Scientist: How can two helices grip a site made mostly of loops, where prolines sit among histidines and charged groups? The target is 2-amino-4-hydroxy-6-hydroxymethyldihydropteridine diphosphokinase from an unclassified Marinobacterium.

Target sequence: MHHILLGVGSNHHAESNIRAGLEQLTHFCSNIEHSPCYRSSAIDPTQPDYLNLVTKAETELDQESLISALKSIEIQQGRMSGRYCALDIDLLCFDQEIVESEQFNLPHKDLENYAHVLLPAADLCPNQQHPTLGYTFIELWNKKRDQLLENQSLYPHSL

Starting binder, 79 residues: QRKLTKREREELRKEILENVRILNNALAAMIEVAEGRLERLREEGASGGEYARFLEKFISFLDFMASAYGVVADAARRL

In silico complex, binder last:
């Protein structure tokens, strides 16, 4: 049984695509909890706003099988190119594992670099430690919030 | 006629990018409504009709408009 954090986002039919994606997680995850949802300005200024949240769950899938299953959910929701993202589900943490490569990182870099990931993670798991930085997510948020919010708007959104 | 300061250019850049964001959100909302109407027509067996063809062209035009504002966003990032 592995403990995971997932970043979930959409900027196209966002409420329905997020709900559908989260329902698919129940097929291979248990003890699923979701953060509050946020509406955020997209990093790419040519894109519409995203809805973002973080999900904490447990799975018996190994890391490779989990990544493959998450990719299948994204494809099923009609993964769109260009300016629109129907559903994006990123693996943020897998237990306490540390993976560093050009193509893949655990913990995911977005967890420390973007408010739309770090704030929901801190809401859901304030006392969980970032595996490489050692700070809890709430400590990391308090440290970085002014910097991360300088160039991105972020508002609570009822889902 | 004075030149803009670095701070004034940054404020102008942020204002332009915010306006592009607002337009992109409005265009995306219009596209989503049109896509919903197309889906309803498909469920009714009317996806080959004149109205469905109009909605497809309308969506394509709205997406082209949104992509064209990418030029404005790109120019504004260089301020």
């Amino acid at each position: 049984m592995h403990h995971i954090l997932l970043g979930v986002g959409s900027n196209h039919h966002a409420e329905s695509n997020i709900r559908a994606g989260l329902e698919q997680l129940t097929h291979f995850c248990s003890n699923i909890e979701h953060s509050p949802c946020y509406r955020s300005s997209a990093i790419d200024p040519t894109q519409p706003d995203y809805l973002n949240l973080v999900t904490k769950a447990e799975t018996e899938l190994d890391q490779e099988s989990l990544i493959s299953a998450l990719k299948s959910i994204e494809i099923q929701q009609g993964r769109m190119s260009g300016r629109y993202c129907a559903l994006d589900i990123d693996l943020l943490c897998f237990d306490q594992e540390i993976v560093e490569s050009e193509q893949f990182n655990l913990p995911h870099k977005d967890l420390e670099n973007y408010a739309h990931v770090l704030l929901p993670a801190a809401d859901l798991c304030p006392n969980q430690q970032h595996p490489t930085l050692g700070y809890t997510f709430i400590e990391l948020w308090n440290k970085k919030r002014d910097q991360l919010l300088e160039n991105q708007s972020l508002y609570p959104h009822s889902l | 006629q004075r030149k803009l300061t670095k701070r004034e250019r940054e404020e102008l850049r942020k204002e332009i990018l915010e306006n592009v964001r607002i337009l992109n959100n409005a265009l995306a909302a219009m596209i989503e409504v049109a896509e919903g109407r197309l889906e309803r027509l498909r469920e009714e067996g009317a996806s080959g009709g004149e109205y469905a063809r109009f909605l497809e062209k309308f969506i394509s035009f709205l997406d082209f408009m949104a992509s064209a504002y990418g030029v404005v966003a790109d120019a504004a990032r260089r301020l």

Colleague: The structures are models, so every binding effect is a prediction, not a measurement. Each round mutates the template, the best design so far.

Scientist: Does Glu35Asn+Ser67Tyr compromise recognition?

Colleague: Yes, severely: no reliable complex is predicted. Glu35, on the binder's first helix, hydrogen-bonds to target His12 and His13, which shorter, neutral Asn may miss. Tyr67, on the second helix, might crowd target Arg83.

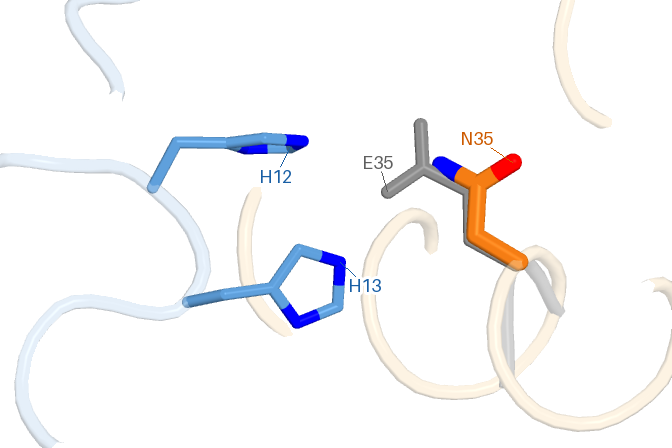
Glu35Asn overlaid on the template's pose near target His12 and His13, with the old side chain gray, the new orange and target residues blue. Each close-up shows one of several predicted models, with close polar atoms joined by dashes; the text counts only contacts that most of the models share.

Scientist: Is Ala28Val+Glu32Thr+Arg77Tyr an improvement?

Colleague: No, a large predicted step backward, with no dependable pose. In the template, Ala28 rests on target Pro48, Arg77 on Pro45, and Glu32 against both histidines, bonding to the His13 backbone. Thr may lack that reach.

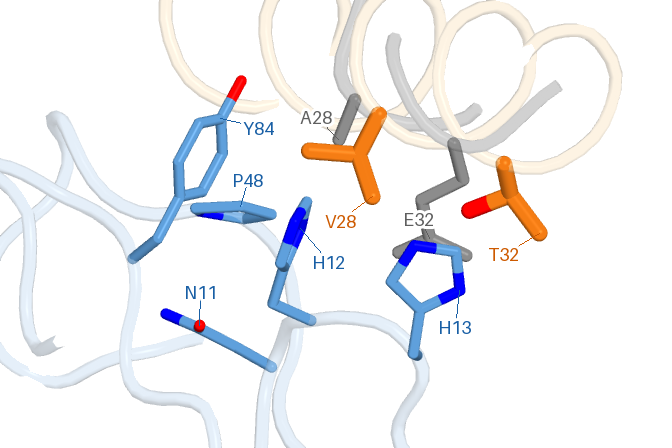
Ala28Val and Glu32Thr beside target His12, His13 and Pro48.

Scientist: Is Ala66Phe+Arg77Tyr a stronger binder?

Colleague: No, it is predicted to be weaker. Ala66 touches only target Arg83, whereas Phe adds Pro48 and Tyr84, and Tyr77 still meets Pro45. These contacts don't explain the decline.

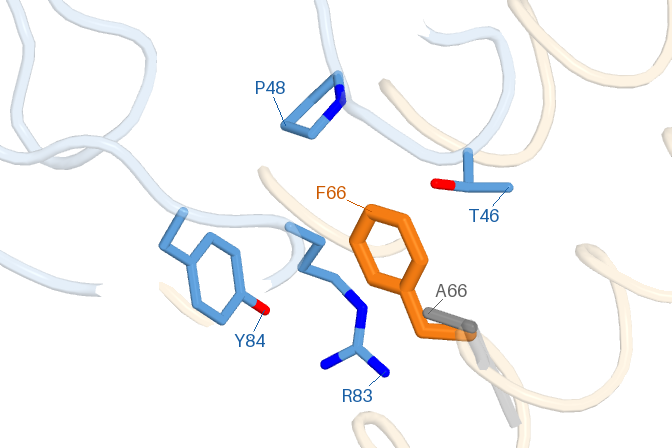
Ala66Phe near target Pro48, Arg83 and Tyr84.

Scientist: Would you expect Ala28Ile+Glu35Met+Ala66Arg to loosen the hold?

Colleague: Yes, greatly, and the modeled placement is uncertain. Met cannot match Glu35's hydrogen bonds, Ile may crowd target Pro48, and Arg66 could repel target Arg83.

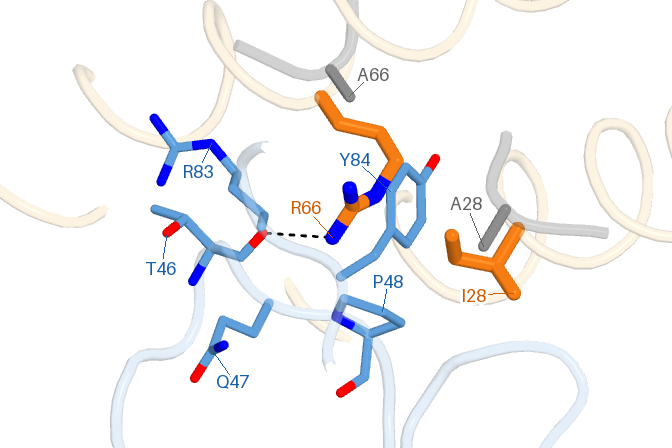
Ala66Arg and Ala28Ile near target Pro48 and Arg83.

Scientist: Could Glu32Asn+Glu35Ser give a tighter hold?

Colleague: No, a much looser one is predicted, without a credible pose. Both acids facing the target histidines become short and neutral, suggesting that polarity alone is insufficient.

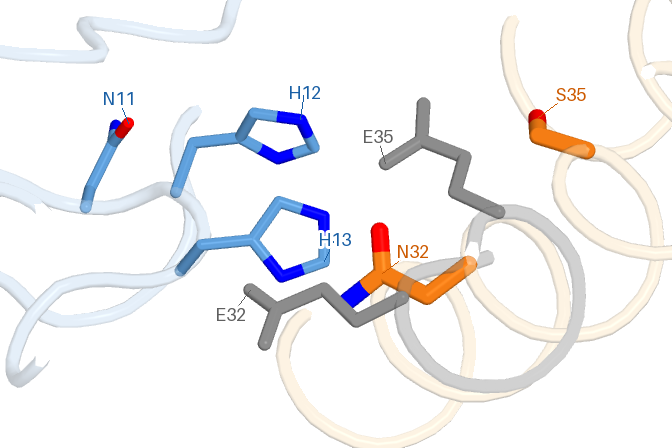
Glu32Asn and Glu35Ser beside target His12 and His13.

Scientist: With Asn24Gln+Glu32Asp, would binding get stronger?

Colleague: No, it is expected to weaken. Gln24 keeps Asn's backbone hydrogen bond to target Pro45 but drops the one to Thr46. Asp32 only grazes the histidines, and binder Glu35 loses its bonds to them. Asp retains the charge, so length may matter.

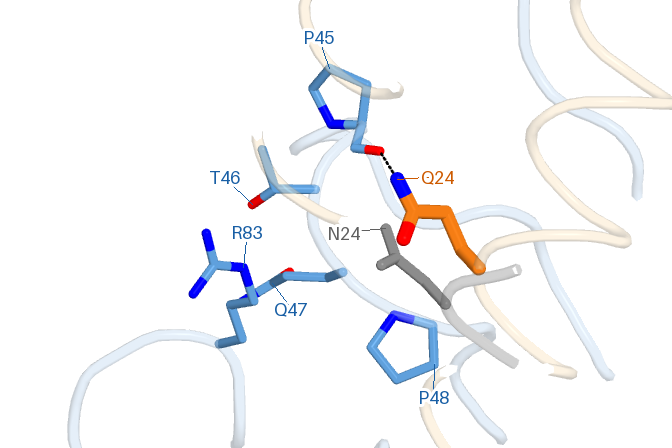
Asn24Gln beside target Pro45 and Thr46.

Scientist: Does Asn19Val+Leu23Lys+Ser67Asp compromise recognition?

Colleague: No, predicted recognition improves, making this the template. Ser67 hardly meets target Arg83, whereas Asp forms a salt bridge. That is a plausible cause, though unproven, since positions 19 and 23 change too, without steady target contacts. Binder Arg21 also trades its bridge to target Asp49 for contacts with Pro45 and the Ala42 backbone.

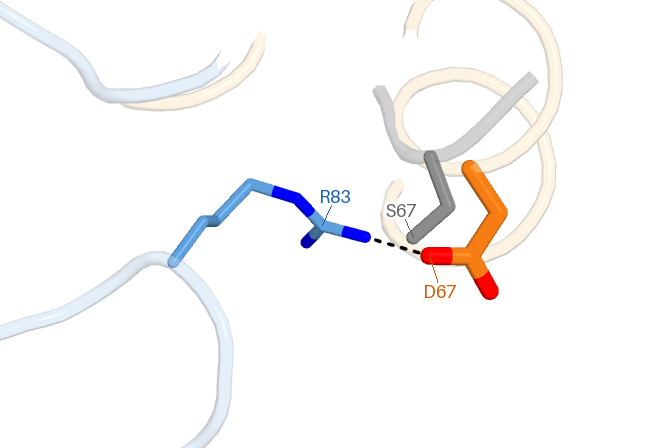
Ser67Asp beside target Arg83.

Scientist: Is Leu17Phe+Asn24Val an improvement?

Colleague: Yes, a predicted improvement, and both mutations carry forward. Phe17, like Leu, lies against target Pro45. Val24 gives up Asn's hydrogen bond to the target Thr46 backbone but nestles against Thr46, Gln47 and Pro48. This loop may favor a nonpolar fit.

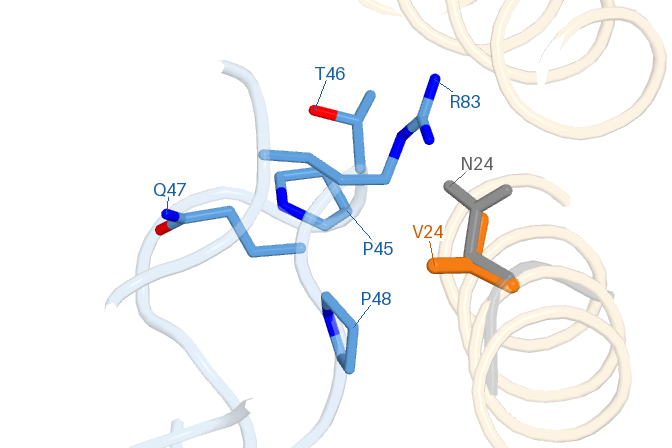
Asn24Val beside target Thr46, Gln47 and Pro48.

Scientist: Is Phe17Tyr+Ala28Glu+Asp63Glu a stronger binder?

Colleague: No, weaker in the prediction. Tyr17 stays on target Pro45, and Glu28 adds a hydrogen bond to His12. But Asp63's salt bridge to target Arg83 and hydrogen bond to Tyr84 disappear with Glu, perhaps outweighing that gain.

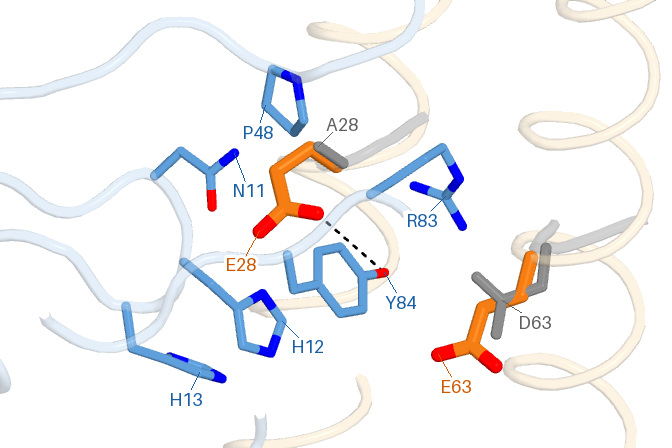
Ala28Glu and Asp63Glu near target His12, Pro48, Arg83 and Tyr84.

Scientist: Would you expect Val24Pro+Asp63Glu+Gly70Ala to loosen the hold?

Colleague: Yes, the modeled hold loosens sharply. Ala70 gains packing on target Thr46, but Pro24 abandons Gln47 and Pro48 and may distort the first helix. Glu63 again forfeits Asp's bonds.

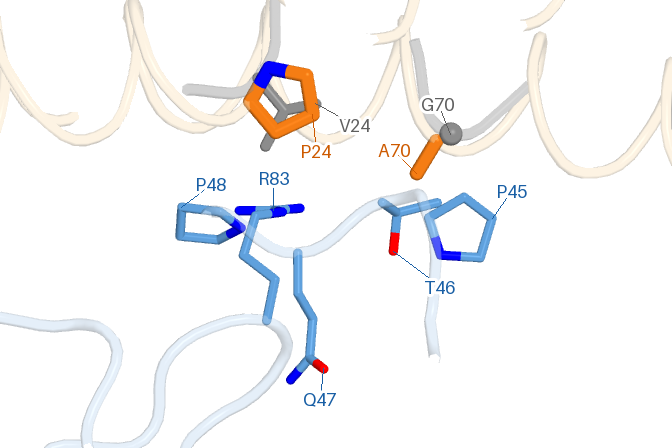
Val24Pro and Gly70Ala near target Thr46, Gln47 and Pro48.

Scientist: Could Phe17Leu+Asn25Asp+Ile31Met give a tighter hold?

Colleague: No, a far looser one is predicted, with no trustworthy pose. Asn25 hydrogen-bonds to target Asp49's side chain and backbone, so an acid there probably brings repulsion. Leu17 is a reversion, and Ile31 only skims the target, but neither is cleared.

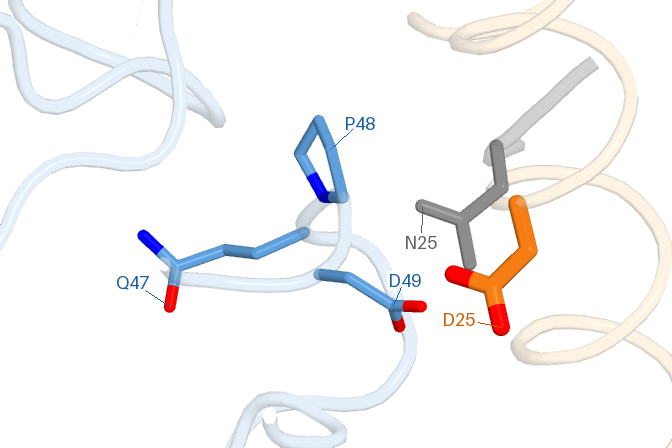
Asn25Asp beside target Pro48 and Asp49.

Scientist: With Val24Leu+Ala73Ile, would binding get stronger?

Colleague: No, predicted binding stays about the same, so the template stands. Leu24 keeps only target Thr46, while Ile73 covers Pro45 and Thr46, which Ala scarcely reaches. Loss and gain may cancel.

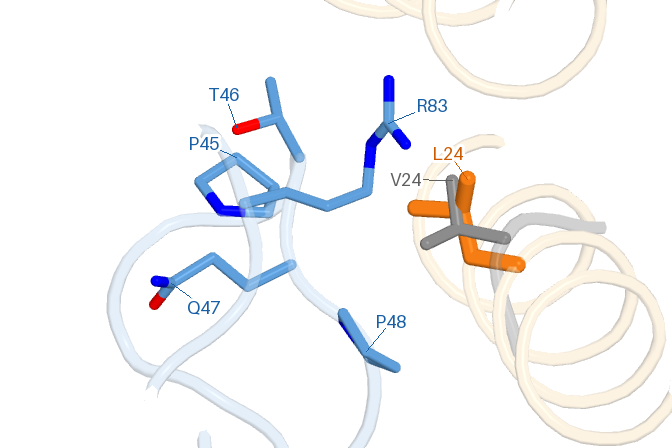
Val24Leu beside target Thr46, Gln47 and Pro48.

Scientist: Does Val24Ile+Arg77Tyr compromise recognition?

Colleague: No, modeled recognition is essentially unaffected, and the template stays. Ile24, branched like Val, preserves contact with target Thr46, Gln47 and Pro48. Tyr77 sacrifices the salt bridge Arg now makes with target Asp44, suggesting that it is dispensable.

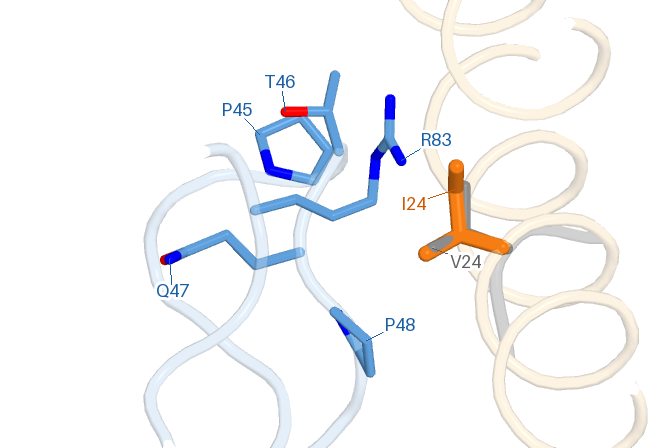
Val24Ile beside target Thr46, Gln47 and Pro48.

Scientist: Is Asp63Tyr+Gly70Val+Val71Pro an improvement?

Colleague: Yes, in the prediction, and it becomes the template. Tyr63 surrenders Asp's bonds to target Arg83 and Tyr84, but lies against Tyr84 and hydrogen-bonds to His12. Val70 packs against target Thr46 and Arg83, where Gly offers little. Position 71 has no lasting target contact. Better surface filling could explain the gain, though no mutation is isolated.

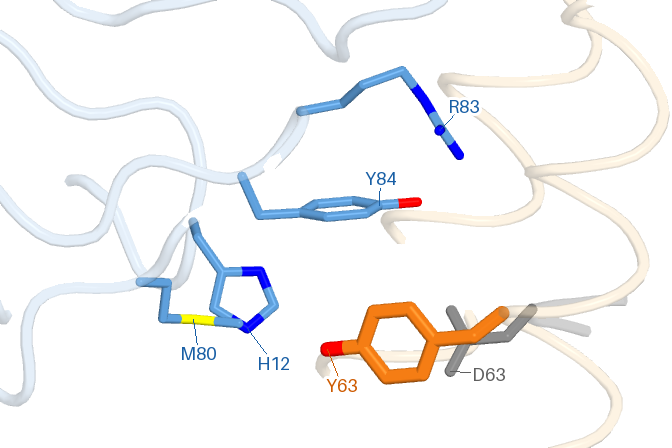
Asp63Tyr near target His12, Arg83 and Tyr84.

Scientist: Is Asn25Arg+Glu32Tyr+Tyr63Ile a stronger binder?

Colleague: No, it is predicted to be much weaker. Arg25 replaces Asn's hydrogen bonds with a salt bridge to target Asp49, but Tyr32 leaves the histidines, and Ile63 loses the His12 bond and most Tyr84 contact. One charge pair apparently cannot compensate.

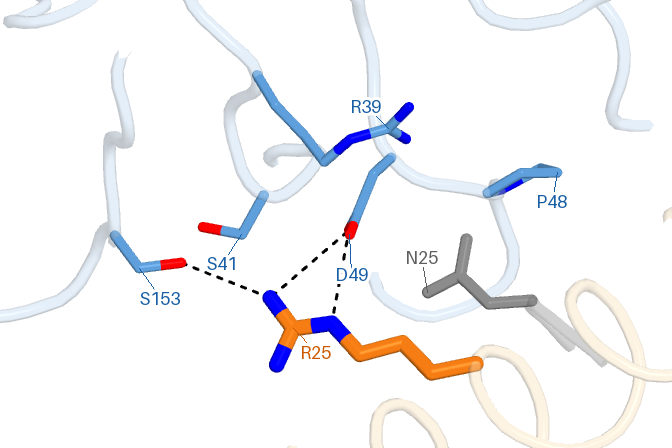
Asn25Arg beside target Asp49.

Scientist: Would you expect Arg21Leu+Glu32Thr to loosen the hold?

Colleague: Yes, considerably, and the modeled binder shifts. Leu21 keeps target Pro45 but loses Ser41 and the Ala42 backbone bond. Thr32 merely touches target His13. Both polar anchors probably help position the helix.

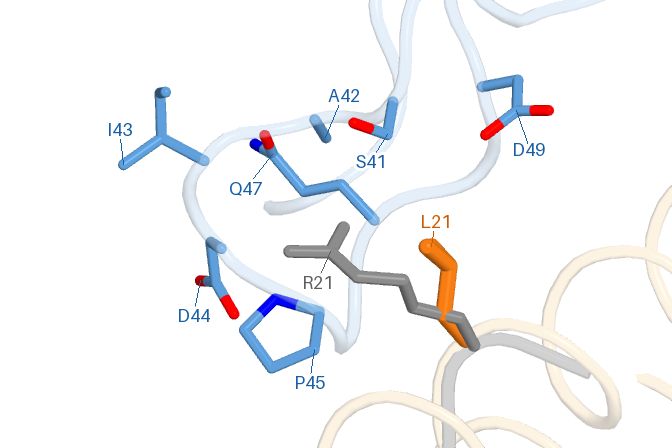
Arg21Leu near target Ser41, Ala42 and Pro45.

Scientist: Could Val24Asn+Glu32His give a tighter hold?

Colleague: No, the computed hold is far looser. Asn24 bonds to the backbone of target Pro45 and Thr46 but loses Gln47 and Pro48. His32 bonds to target His13 but loses His12. The new bonds seem a poor trade for that packing.

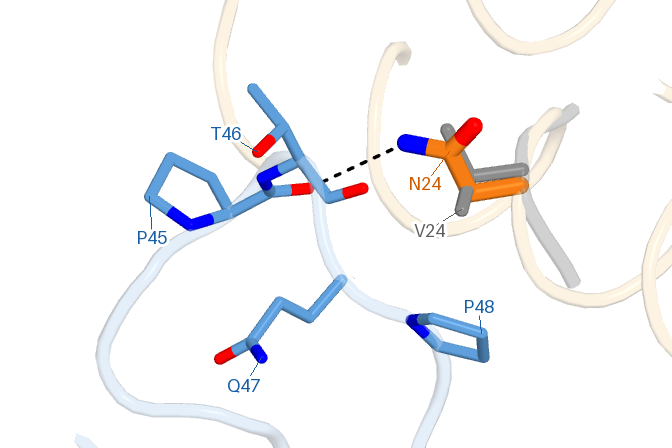
Val24Asn beside target Pro45, Thr46, Gln47 and Pro48.

Scientist: With Arg21Tyr+Glu32Pro+Asp67Phe, would binding get stronger?

Colleague: No, predicted binding weakens drastically, leaving the pose unresolved. The side chains bonding to target Ala42, His13 and Arg83 are all replaced, and proline may bend the helix.

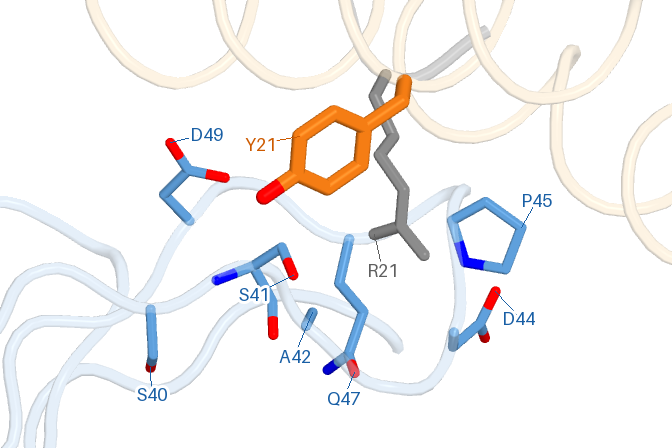
Arg21Tyr overlaid on the template's pose near target Ser41, Ala42 and Pro45.

Scientist: Does Phe17Glu+Glu32Lys+Asp67Ser compromise recognition?

Colleague: Yes, badly: no convincing complex is predicted. Glu17 would put charge against target Pro45, Lys32 reverses the charge facing the histidines, and Ser67 cannot form a salt bridge with Arg83. Any could contribute.

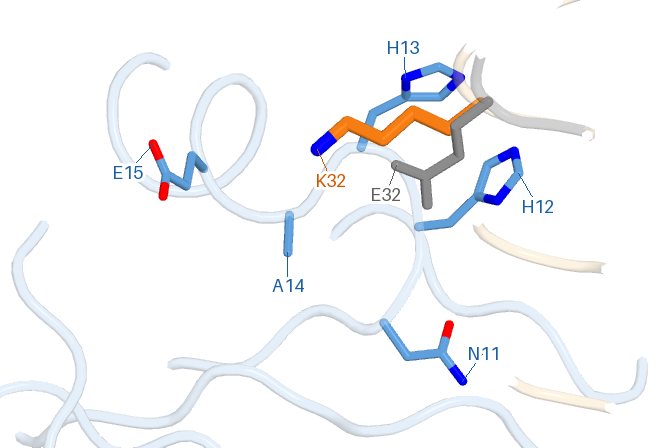
Glu32Lys overlaid on the template's pose near target His12 and His13.

Scientist: Which design is best overall?

Colleague: The one combining Asn19Val+Leu23Lys+Ser67Asp, Leu17Phe+Asn24Val and Asp63Tyr+Gly70Val+Val71Pro. Its predicted binding is far better than the start's, with a confidently modeled interface.

Final sequence: QRKLTKREREELRKEIFEVVRIKVNALAAMIEVAEGRLERLREEGASGGEYARFLEKFISFLYFMADAYVPVADAARRL

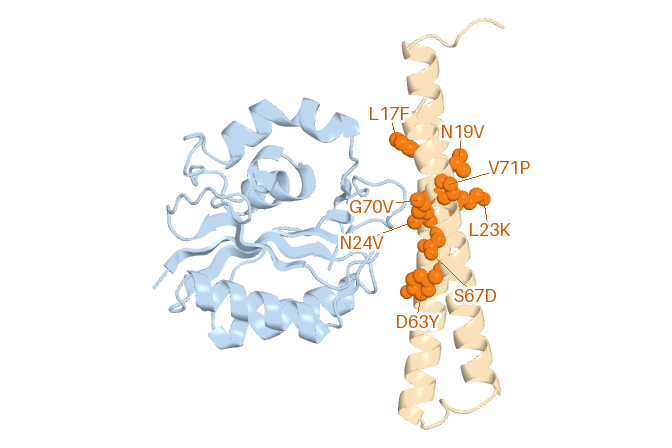
The final complex, with the target pale blue, the binder pale orange and side chains differing from the start as orange spheres.

Scientist: What does this target want from a binder?

Colleague: The predictions favor nonpolar packing along the target's Pro45 to Pro48 loop, from binder Phe17, Val20, Val or Ile at 24, small Ala28 and Val70. Around that, they favor well-placed polar partners: binder Arg21 for the target's Ala42 backbone, neutral Asn25 for Asp49, long acidic Glu32 and Glu35 for the histidines, Asp67 for Arg83, and aromatic Tyr63 for His12 and Tyr84. Binder Arg77 looks replaceable.

They disfavor replacing either glutamate, an acid at binder position 25, proline at 24, and bulk at 28 or 66. Because mutations always come in groups, each preference is an inference, best supported at Glu32, where every variant that replaces it fares worse.